# Editing a Nanobody Against a DUF3990 Protein

The target is a DUF3990 domain-containing protein from Bacteroidales. The binder is a nanobody, numbered here straight along its chain. Every structure and every verdict on binding below is computed, read from a modelled interface and never measured.

Target sequence: MAIYYHGSSVLFKSFDLSHALEGDGKVKFGYGVYLTSRYERAAHYAFNKKRPENKDYYVYTVEGPDKTEYNCLWQSPSCPVSESIVSRVKEKLGEDIPVEAIAEGKYFRKYVANRLVGVQESIKKMFGSAPYIGEIALANLLDSIGVDMMAQPFIWKPPFENIDLAIVNEKKVKILKIEKIELDAKKHLVPGSETLVKLE

Starting design: QVQLAETGGGLVQPGGARTLSCAASESFSDFNSSGWYRQAPGKPRELVAEILRLGFTLYGDSLKGRFTISRDNAANTVNLQMNNLAPEDTALYYCNAGRYDGPELLNYWGQGTQVTVSS

Structure prediction before any mutation:
Amino acid sequence: MAIYYHGSSVLFKSFDLSHALEGDGKVKFGYGVYLTSRYERAAHYAFNKKRPENKDYYVYTVEGPDKTEYNCLWQSPSCPVSESIVSRVKEKLGEDIPVEAIAEGKYFRKYVANRLVGVQESIKKMFGSAPYIGEIALANLLDSIGVDMMAQPFIWKPPFENIDLAIVNEKKVKILKIEKIELDAKKHLVPGSETLVKLE
Amino acid sequence: QVQLAETGGGLVQPGGARTLSCAASESFSDFNSSGWYRQAPGKPRELVAEILRLGFTLYGDSLKGRFTISRDNAANTVNLQMNNLAPEDTALYYCNAGRYDGPELLNYWGQGTQVTVSS
């Protein structure tokens, strides 16, 4: 188990993906509960540009699965998808996956998401944006084969401890504490502004 | 322990329809996947249909369109609607539910219900 952080302008008591197939959101690198390994990065993400009238900012400290080669679809450039994940997805799909899609986790995600919803367009379309329902279907499939997360580094420095991740199963994310925070004019954490939110 | 109980089997005329139902001792929402498999005499067990935790469905080859899987969360059942049945659909039908504990898949099976399609 590892500690991660989530920044939000909304106060909630649990993460909820139970209506995933009814959602119409958009994804950055997969569908799931979005977390980061750094508190200050989560704090920066608590600002929502689309709702700037929200002036309350929160950081959630959460516990979730450790990242492993078995449970993580790693989305770093020039990093092929692990053979273990490829093998399990091939079995679930009942079809081969092109080597071009295996070459990077981003291509793999988009390819499989499109295949799950029946997209059989040109090769160009296979690596383009997938429909939102395809991204949800992929997260659902990954959960069904023991893949807990889709992740990528945000600082390119070994041993790559600085990651963003999407946990595909919200039941594996436990909120440990919630802190209300202040942001400066550049939307960075004001040091020492953190105050514990009591949950009852 | 998790218990699964199938109902709805029996004798059916060719072209007929039938609904299988599986009840579980735990909520189906607690499994990563659940669904139906079948085994005809002398053949390996094969996937019929599967429904994943968030509702995505998968079907065995050539069964989509004739067979429909659904989950009723209020009744806590996983149901298989089978249409246009033919003699090749004759098999023992098993309910299945699966849950990952880390890399380990924990699989649970019902006892099976027989579906027989005769002329």
């Amino acid at each position: 188990m590892a500690i991660y952080y989530h920044g939000s302008s909304v106060l909630f008591k649990s993460f909820d993906l139970s209506h995933a197939l009814e959602g119409d959101g958009k994804v950055k690198f997969g569908y799931g509960v979005y977390l980061t390994s750094r508190y200050e990065r989560a704090a920066h993400y608590a600002f929502n540009k689309k709702r700037p009238e929200n002036k309350d900012y929160y950081v959630y400290t959460v516990e979730g699965p450790d990242k492993t080669e078995y449970n993580c679809l790693w989305q770093s450039p020039s990093c092929p998808v692990s053979e273990s994940i490829v093998s399990r997805v091939k079995e679930k799909l009942g079809e081969d996956i092109p080597v071009e899609a295996i070459a990077e986790g981003k291509y793999f995600r988009k390819y499989v998401a499109n295949r799950l919803v029946g997209v059989q367009e040109s090769i160009k379309k296979m690596f383009g944006s997938a429909p939102y329902i395809g991204e949800i279907a992929l997260a659902n499939l990954l959960d069904s084969i023991g893949v807990d997360m889709m992740a990528q580094p945000f600082i390119w420095k070994p041993p790559f401890e600085n990651i963003d991740l999407a946990i595909v199963n919200e039941k594996k994310v436990k909120i440990l504490k919630i802190e209300k925070i202040e942001l400066d004019a550049k939307k960075h954490l004001v040091p020492g502004s953190e105050t514990l939110v009591k949950l009852e | 322990q998790v218990q699964l109980a199938e109902t709805g089997g029996g004798l059916v005329q060719p072209g007929g329809a039938r609904t299988l139902s599986c009840a579980a001792s735990e909520s189906f929402s607690d499994f990563n996947s659940s669904g139906w498999y079948r085994q005809a005499p002398g053949k390996p067990r094969e996937l019929v249909a599967e429904i994943l935790r968030l509702g995505f469905t998968l079907y065995g080859d050539s069964l989509k369109g004739r067979f429909t899987i659904s989950r009723d969360n209020a009744a806590n059942t996983v149901n298989l609607q089978m249409n246009n049945l033919a003699p090749e659909d004759t098999a023992l039908y098993y309910c299945n539910a699966g849950r990952y504990d880390g890399p380990e898949l924990l699989n649970y099976w019902g006892q099976g219900t027989q579906v027989t399609v005769s002329s």

In the starting model, the binder's CDR2 does most of the work. L52, L54 and F56 pack around target N140, E50 forms a salt bridge with target K92, and R53 forms salt bridges with target D143 and E170. From CDR1, N32 hydrogen-bonds to target D143 and D30 pairs with target K171. From CDR3, Y100 packs on target I145 and G146. This design is the first incumbent; an edited design replaces it only if it is predicted to bind better.

## Trial 1

**Problem:** The edit is G55L/Y100F. In the incumbent, the backbone of G55 hydrogen-bonds to target N140, and Y100 packs on target I145 and G146. Is this edit predicted to reduce binding to the target?

**Solution:** Yes, the prediction is a large reduction, and the incumbent stays. The model finds no placement it trusts, so no new contacts can be read. Leucine adds bulk where glycine has no side chain, which may crowd the contact with N140.

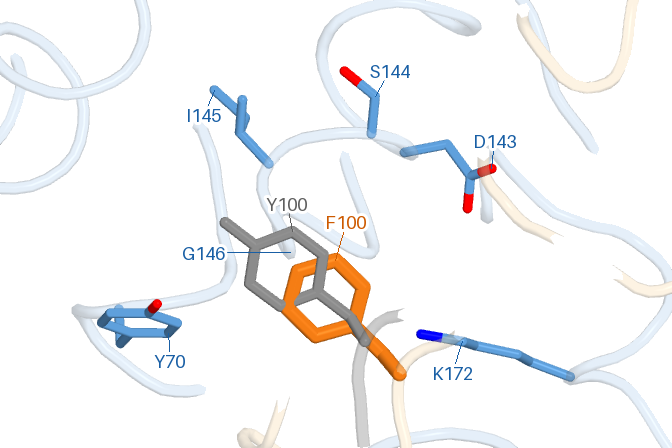
Close-up of Y100F near target D143, I145, G146 and K172, with the old side chain in gray, the new one in orange and the target's residues in blue. Dashes in these pictures mark polar contacts in a single prediction; some don't hold up in repeat predictions, and the text doesn't count them.

## Trial 2

**Problem:** The edit is S29N/R53G. The backbone of S29 hydrogen-bonds to target K171. R53 forms salt bridges with target D143 and E170, hydrogen-bonds to the backbone of V168 and packs on N169. Would the variant be expected to bind better or worse than the incumbent?

**Solution:** Far worse, by prediction, so neither change is kept. The modelled pose is too uncertain to give contacts. Glycine cannot supply the positive charge that R53 offers two acidic target residues, a likely part of the loss.

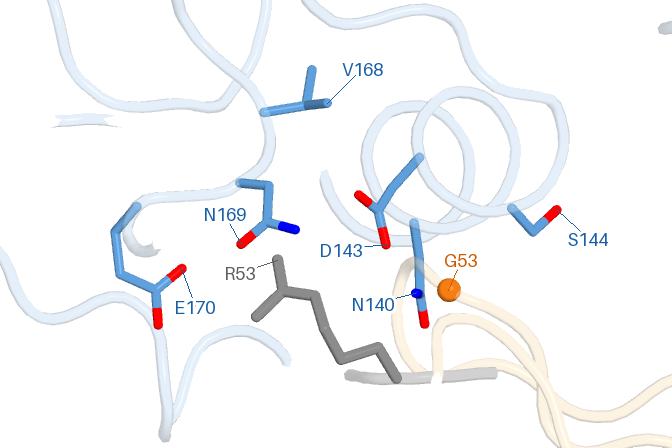
Close-up of R53G, laid onto the earlier design's pose, with target D143, V168, N169 and E170.

## Trial 3

**Problem:** The edit is L54M/Y100R. L54 packs on target A20 and N140, and its backbone hydrogen-bonds to N140. Y100 packs on target I145 and G146. Is it correct to say that this variant is predicted to outperform the incumbent?

**Solution:** Incorrect; it is predicted to do far worse, and the incumbent stands. No reliable interface emerges. Arginine swaps an aromatic ring for a charged chain, probably a poorer match for packing on I145 and G146, though L54M may also contribute.

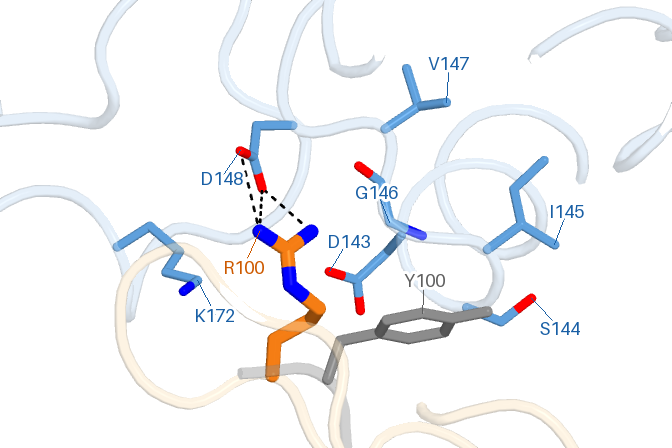
Close-up of Y100R with target D143, I145, G146, D148 and K172.

## Trial 4

**Problem:** The edit is D30W/R53S/Y100I. D30 forms a salt bridge with target K171, R53 has its salt bridges with target D143 and E170, and Y100 packs on target I145 and G146. Does this variant look like a predicted gain or a loss for binding?

**Solution:** Seemingly a loss, and a large one in the prediction; nothing carries forward. The model cannot settle the complex. Two charged side chains vanish at once, leaving target K171, D143 and E170 without their partners, which plausibly hurts.

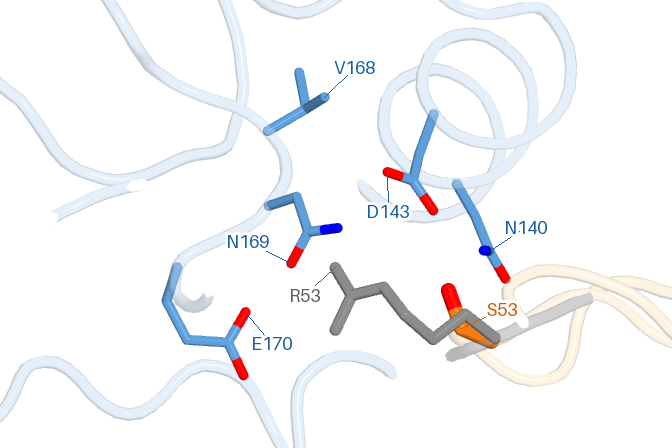
Close-up of R53S, laid onto the earlier design's pose, with target D143, V168, N169 and E170.

## Trial 5

**Problem:** The edit is R53S/F56Y/P103V. R53 holds target D143 and E170. F56 packs on target L116, A137 and N140, with a backbone hydrogen bond to N140. P103 only grazes target Y70. Would this edit be predicted to disrupt binding?

**Solution:** Yes, severe disruption is predicted, and the incumbent remains. The new contacts cannot be assigned. Serine lacks arginine's charge, a probable factor; what F56Y and P103V do separately is not shown.

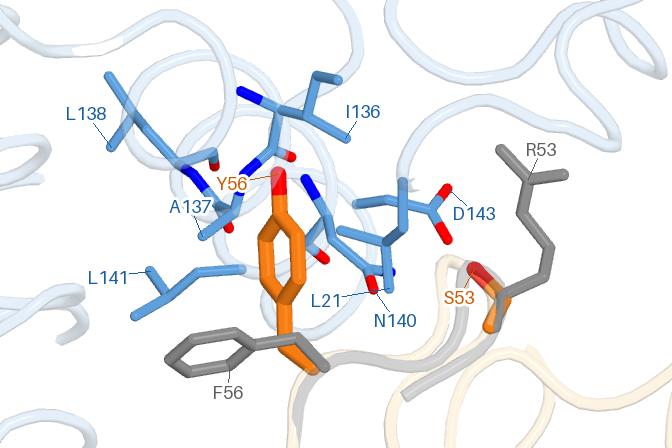
Close-up of F56Y and R53S, laid onto the earlier design's pose, with target A137, N140, L141 and D143.

## Trial 6

**Problem:** The edit is N32E/G102H. N32 hydrogen-bonds to target D143, including its backbone, while G102 has no steady target contact. Is this edit predicted to reduce binding?

**Solution:** Yes, by a wide margin in the prediction, so both changes are dropped. The variant has no dependable pose. Glutamate brings a negative charge toward the negative D143, and repulsion is a reasonable suspicion.

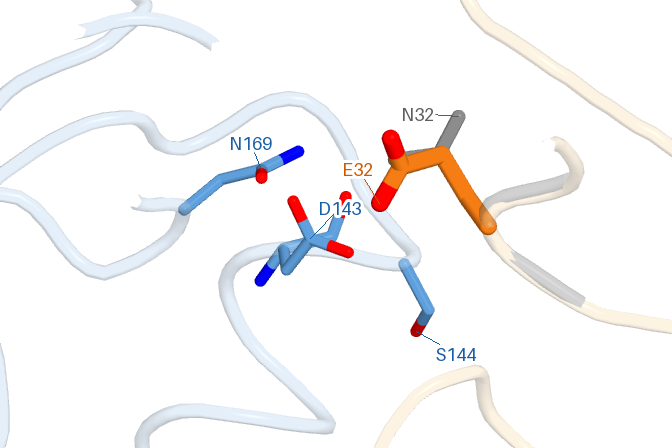
Close-up of N32E, laid onto the earlier design's pose, with target D143, S144 and N169.

## Trial 7

**Problem:** The edit is N32D/L54I/Y100F. N32 hydrogen-bonds to target D143, L54 packs on target A20 and N140, and Y100 packs on target I145 and G146. Would the variant be predicted to bind better or worse than the incumbent?

**Solution:** Much worse, according to the prediction; the incumbent holds its place. Again the interface cannot be read. Aspartate, like glutamate, is negative and would face D143, which may explain part of the drop.

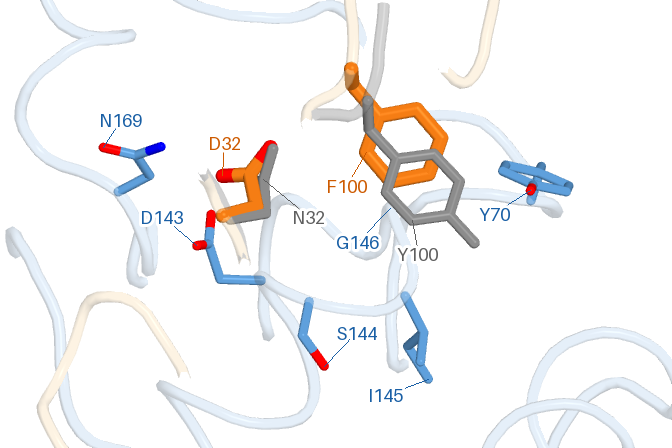
Close-up of Y100F and N32D, laid onto the earlier design's pose, with target D143, I145, G146 and N169.

## Trial 8

**Problem:** The edit is S33H/L106V. Neither S33 in CDR1 nor L106 in CDR3 has a steady target contact. Is it correct to say that this variant is predicted to outperform the incumbent?

**Solution:** Correct; it is predicted to bind better, and it becomes the new incumbent with both changes. H33 now packs on target S144 and hydrogen-bonds to its backbone, while V106 still touches nothing steadily. The pose shifts: Y37 and L47 gain contacts with target K92, but S29 and D30 lose theirs with K171. Histidine is larger than serine and can reach S144, a likely help, though the two edits were not separated.

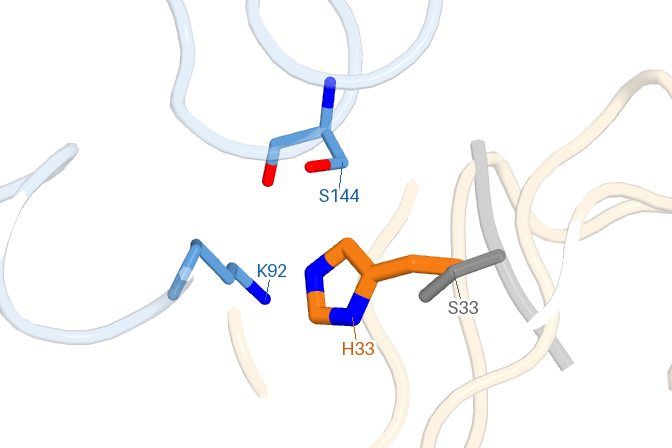
Close-up of S33H with target K92 and S144.

## Trial 9

**Problem:** The edit is H33A/L52F/L105S. H33 contacts target S144, L52 packs on target N140 and L141, and L105 packs on target I145 and G146. Does this variant look like a predicted gain or a loss for binding?

**Solution:** Seemingly a loss, predicted to be large, so the incumbent is unchanged. No trustworthy pose comes back. Alanine's small side chain cannot form the hydrogen bond H33 makes, one probable cause among three changes.

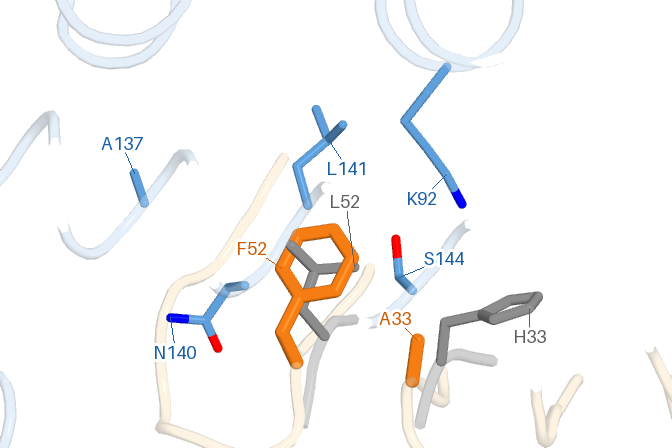
Close-up of L52F and H33A with target K92, N140, L141 and S144.

## Trial 10

**Problem:** The edit is L58F/Y100L. L58 packs on target Q120. In the shifted pose, Y100 hydrogen-bonds to target D148 and to the backbone of D143, and packs on K172. Would this edit be predicted to disrupt binding?

**Solution:** Yes, strongly, in the prediction; neither change is adopted. The model offers no firm interface. Leucine has no polar group with which to replace tyrosine's hydrogen bonds, which fits the result without excluding harm from L58F.

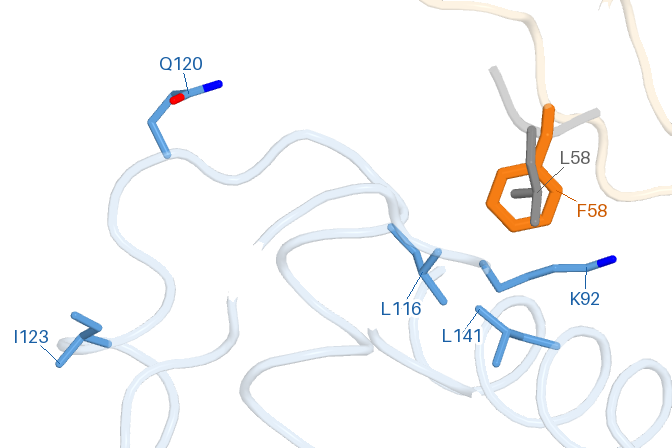
Close-up of L58F with target K92, L116, Q120 and L141.

## Trial 11

**Problem:** The edit is R53L/L54M/Y100I. R53 forms salt bridges with target D143 and E170, L54 packs on target N140, and Y100 hydrogen-bonds to target D148 and the backbone of D143. Is this edit predicted to reduce binding?

**Solution:** Yes, the predicted reduction is large, and the incumbent survives. The contacts are left undefined. Leucine at 53 is uncharged, so both salt bridges would go, a likely contributor.

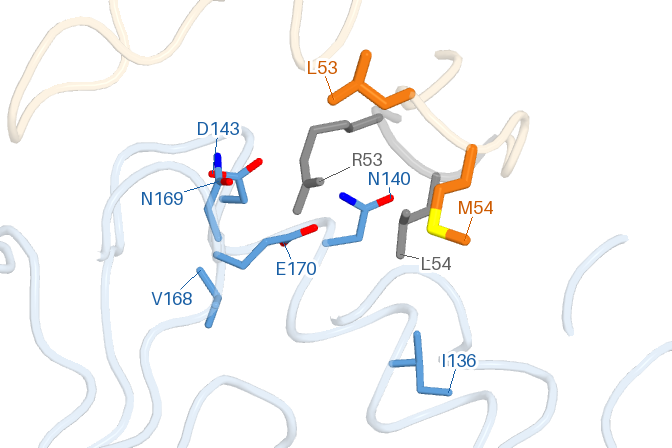
Close-up of R53L and L54M, laid onto the earlier design's pose, with target N140, D143, V168 and E170.

## Trial 12

**Problem:** The edit is R53W/Y59P/Y100R. R53 pairs with target D143 and E170, the backbone of Y59 hydrogen-bonds to target Q120, and Y100 contacts target D143, D148 and K172. Would the variant be predicted to bind better or worse than the incumbent?

**Solution:** Far worse, the prediction says, and all three changes are discarded. The complex is not placed with confidence. Tryptophan is large but neutral, so size alone probably cannot stand in for arginine's charge.

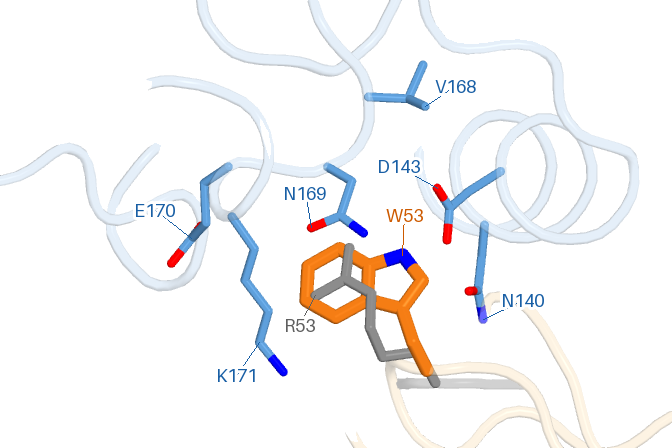
Close-up of R53W with target D143, V168, N169 and E170.

## Trial 13

**Problem:** The edit is L52N/L54F/Y100V. L52 packs on target N140 and L141, L54 packs on N140, and Y100 hydrogen-bonds to target D148 and the backbone of D143. Is it correct to say that this variant is predicted to outperform the incumbent?

**Solution:** Incorrect; a much weaker binder is predicted, and the incumbent stays. There is no clear pose to inspect. Valine is small and nonpolar, so it cannot keep tyrosine's hydrogen bonds, a plausible part of the loss.

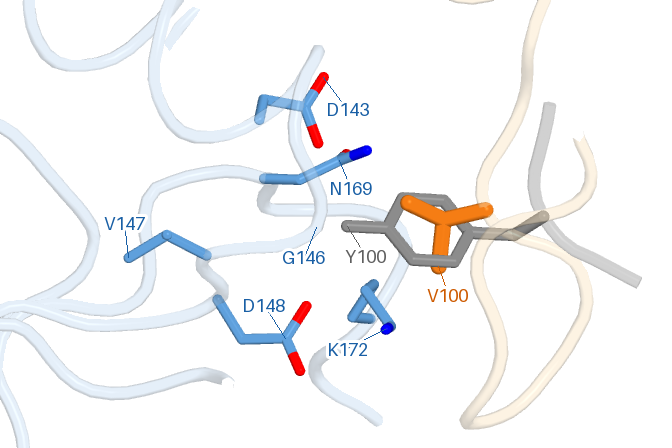
Close-up of Y100V, laid onto the earlier design's pose, with target D143, G146, D148 and K172.

## Trial 14

**Problem:** The edit is R53G/L54F/L105F. R53 pairs with target D143 and E170, L54 packs on target N140, and L105 packs on target I145 and G146. Does this variant look like a predicted gain or a loss for binding?

**Solution:** Seemingly a loss, again a large one by prediction, with nothing carried forward. The modelled interface is unresolved. Losing the charge at 53 is the simplest suspect, but the two phenylalanines cannot be cleared.

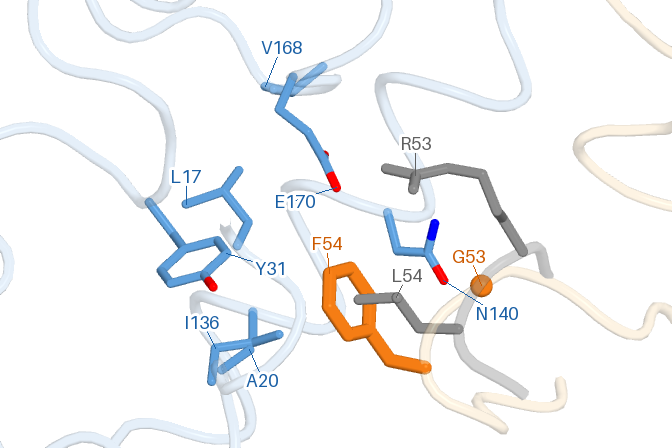
Close-up of L54F and R53G, laid onto the earlier design's pose, with target A20, Y31, N140 and E170.

## Trial 15

**Problem:** The edit is L54Q/D101E/L105Q. L54 packs on target N140 and hydrogen-bonds to it through its backbone. D101 has no steady target contact, and L105 packs on target I145 and G146. Would this edit be predicted to disrupt binding?

**Solution:** No, it is predicted to enhance binding by a large margin, and the design with all three changes is the new incumbent. Q54 keeps the packing and backbone bond to N140 and adds a side-chain hydrogen bond. Q105 still packs on G146, E101 touches nothing steadily, and R53 gains a bond to the backbone of V168. A polar side chain suits polar N140, a likely benefit, though credit is shared among the edits.

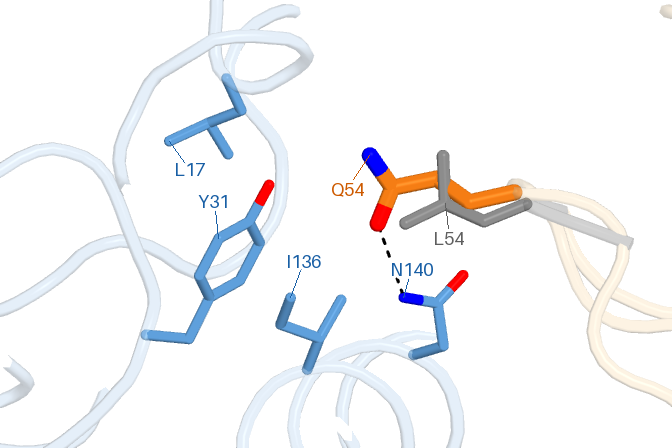
Close-up of L54Q with target L17, Y31, I136 and N140.

## Trial 16

**Problem:** The edit is H33F/Y59W. H33 packs on target S144, and the backbone of Y59 hydrogen-bonds to target Q120. Is this edit predicted to reduce binding?

**Solution:** Yes, the predicted reduction is large, so the incumbent remains. Here the contacts are readable. F33 still packs on S144, but W59 has no steady contact. S29 and D30 regain target K171, while Y37 and R45 lose E91 and Y37 also loses its bond to K92. The loss of those polar framework contacts may outweigh the gains.

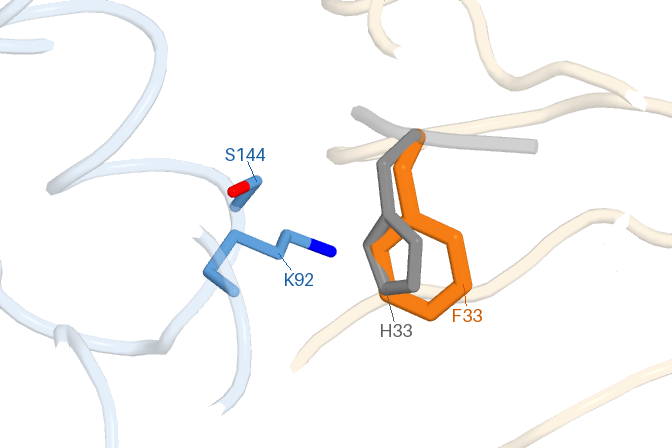
Close-up of H33F with target K92 and S144.

## Trial 17

**Problem:** The edit is N32D/Y59N/Y100H. N32 packs on target D143 and hydrogen-bonds to its backbone, the backbone of Y59 bonds to target Q120, and Y100 hydrogen-bonds to target D148 and packs on K172. Would the variant be predicted to bind better or worse than the incumbent?

**Solution:** Far worse, by prediction, and no change is kept. The pose is not dependable. Aspartate once more sets negative charge beside D143, a likely but unisolated cause.

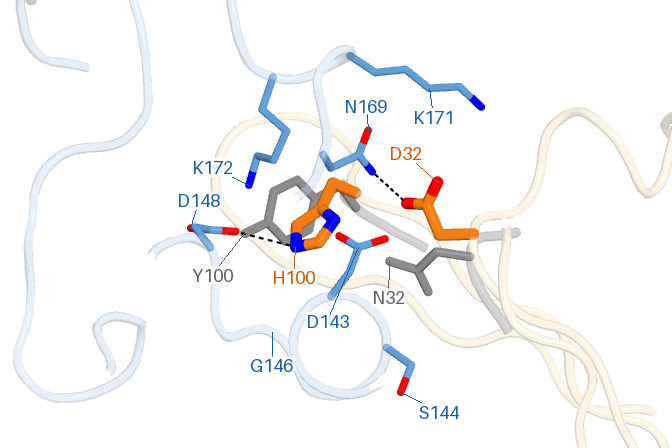
Close-up of Y100H and N32D with target D143, D148, N169 and K172.

## Trial 18

**Problem:** The edit is F56L/Y100F. F56 packs on target I123, I133, I136, A137 and N140, while Y100 hydrogen-bonds to target D148 and packs on K172. Is it correct to say that this variant is predicted to outperform the incumbent?

**Solution:** Incorrect; it is predicted to fall far behind, and the incumbent stands. The model gives no settled interface. Leucine is smaller than phenylalanine and may fill the nonpolar patch less well, while Y100F removes a hydroxyl; the two effects are not separated.

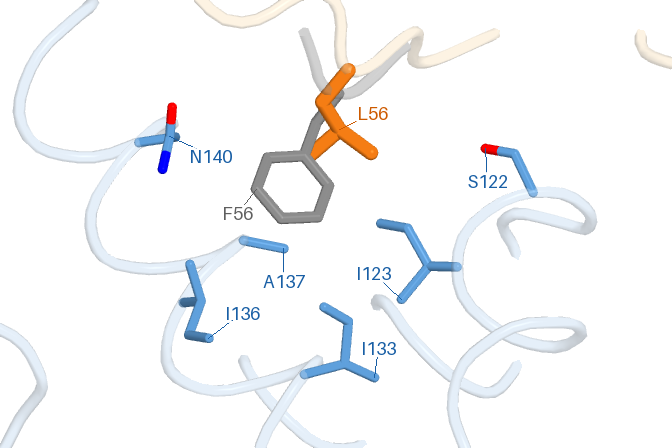
Close-up of F56L, laid onto the earlier design's pose, with target I123, I133, I136, A137 and N140.

## The Best Design

The overall best is the design from Trial 15, predicted to bind far better than the start. It carries S33H, L54Q, D101E, L105Q and L106V.

Final design: QVQLAETGGGLVQPGGARTLSCAASESFSDFNHSGWYRQAPGKPRELVAEILRQGFTLYGDSLKGRFTISRDNAANTVNLQMNNLAPEDTALYYCNAGRYEGPEQVNYWGQGTQVTVSS

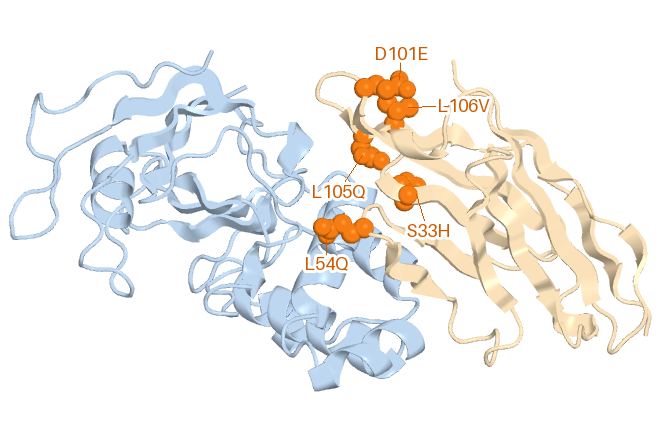
The whole final complex, with the target in pale blue, the binder in pale orange and the side chains that differ from the start as orange spheres.

## What This Target Wants From a Binder

The predictions favor a CDR2 that combines nonpolar packing with well-placed polar groups. At 56, phenylalanine sits against target I123, I133, I136 and A137; neither tyrosine nor leucine held up, though each came with other edits. At 54, glutamine suits N140, whereas methionine, isoleucine and phenylalanine appeared only in losing combinations. At 53, keep arginine for target D143 and E170: glycine, serine, leucine and tryptophan all lack its charge, and every variant carrying one fell far behind. E50, never edited, pairs with K92 in the final model.

In CDR1, position 32 wants a neutral, polar residue such as asparagine. Avoid aspartate and glutamate there, beside D143. Histidine at 33 is favored for S144, although its gain arrived together with L106V.

In CDR3, keep tyrosine at 100, where it reaches D148 and K172 in the final model. Phenylalanine, arginine, isoleucine, leucine, valine and histidine all failed to improve the prediction, but never alone, so the position's own weight is uncertain. The framework also matters: Y37, R45 and L47 meet target E91 and K92, and a change that shifts the pose can cost those contacts.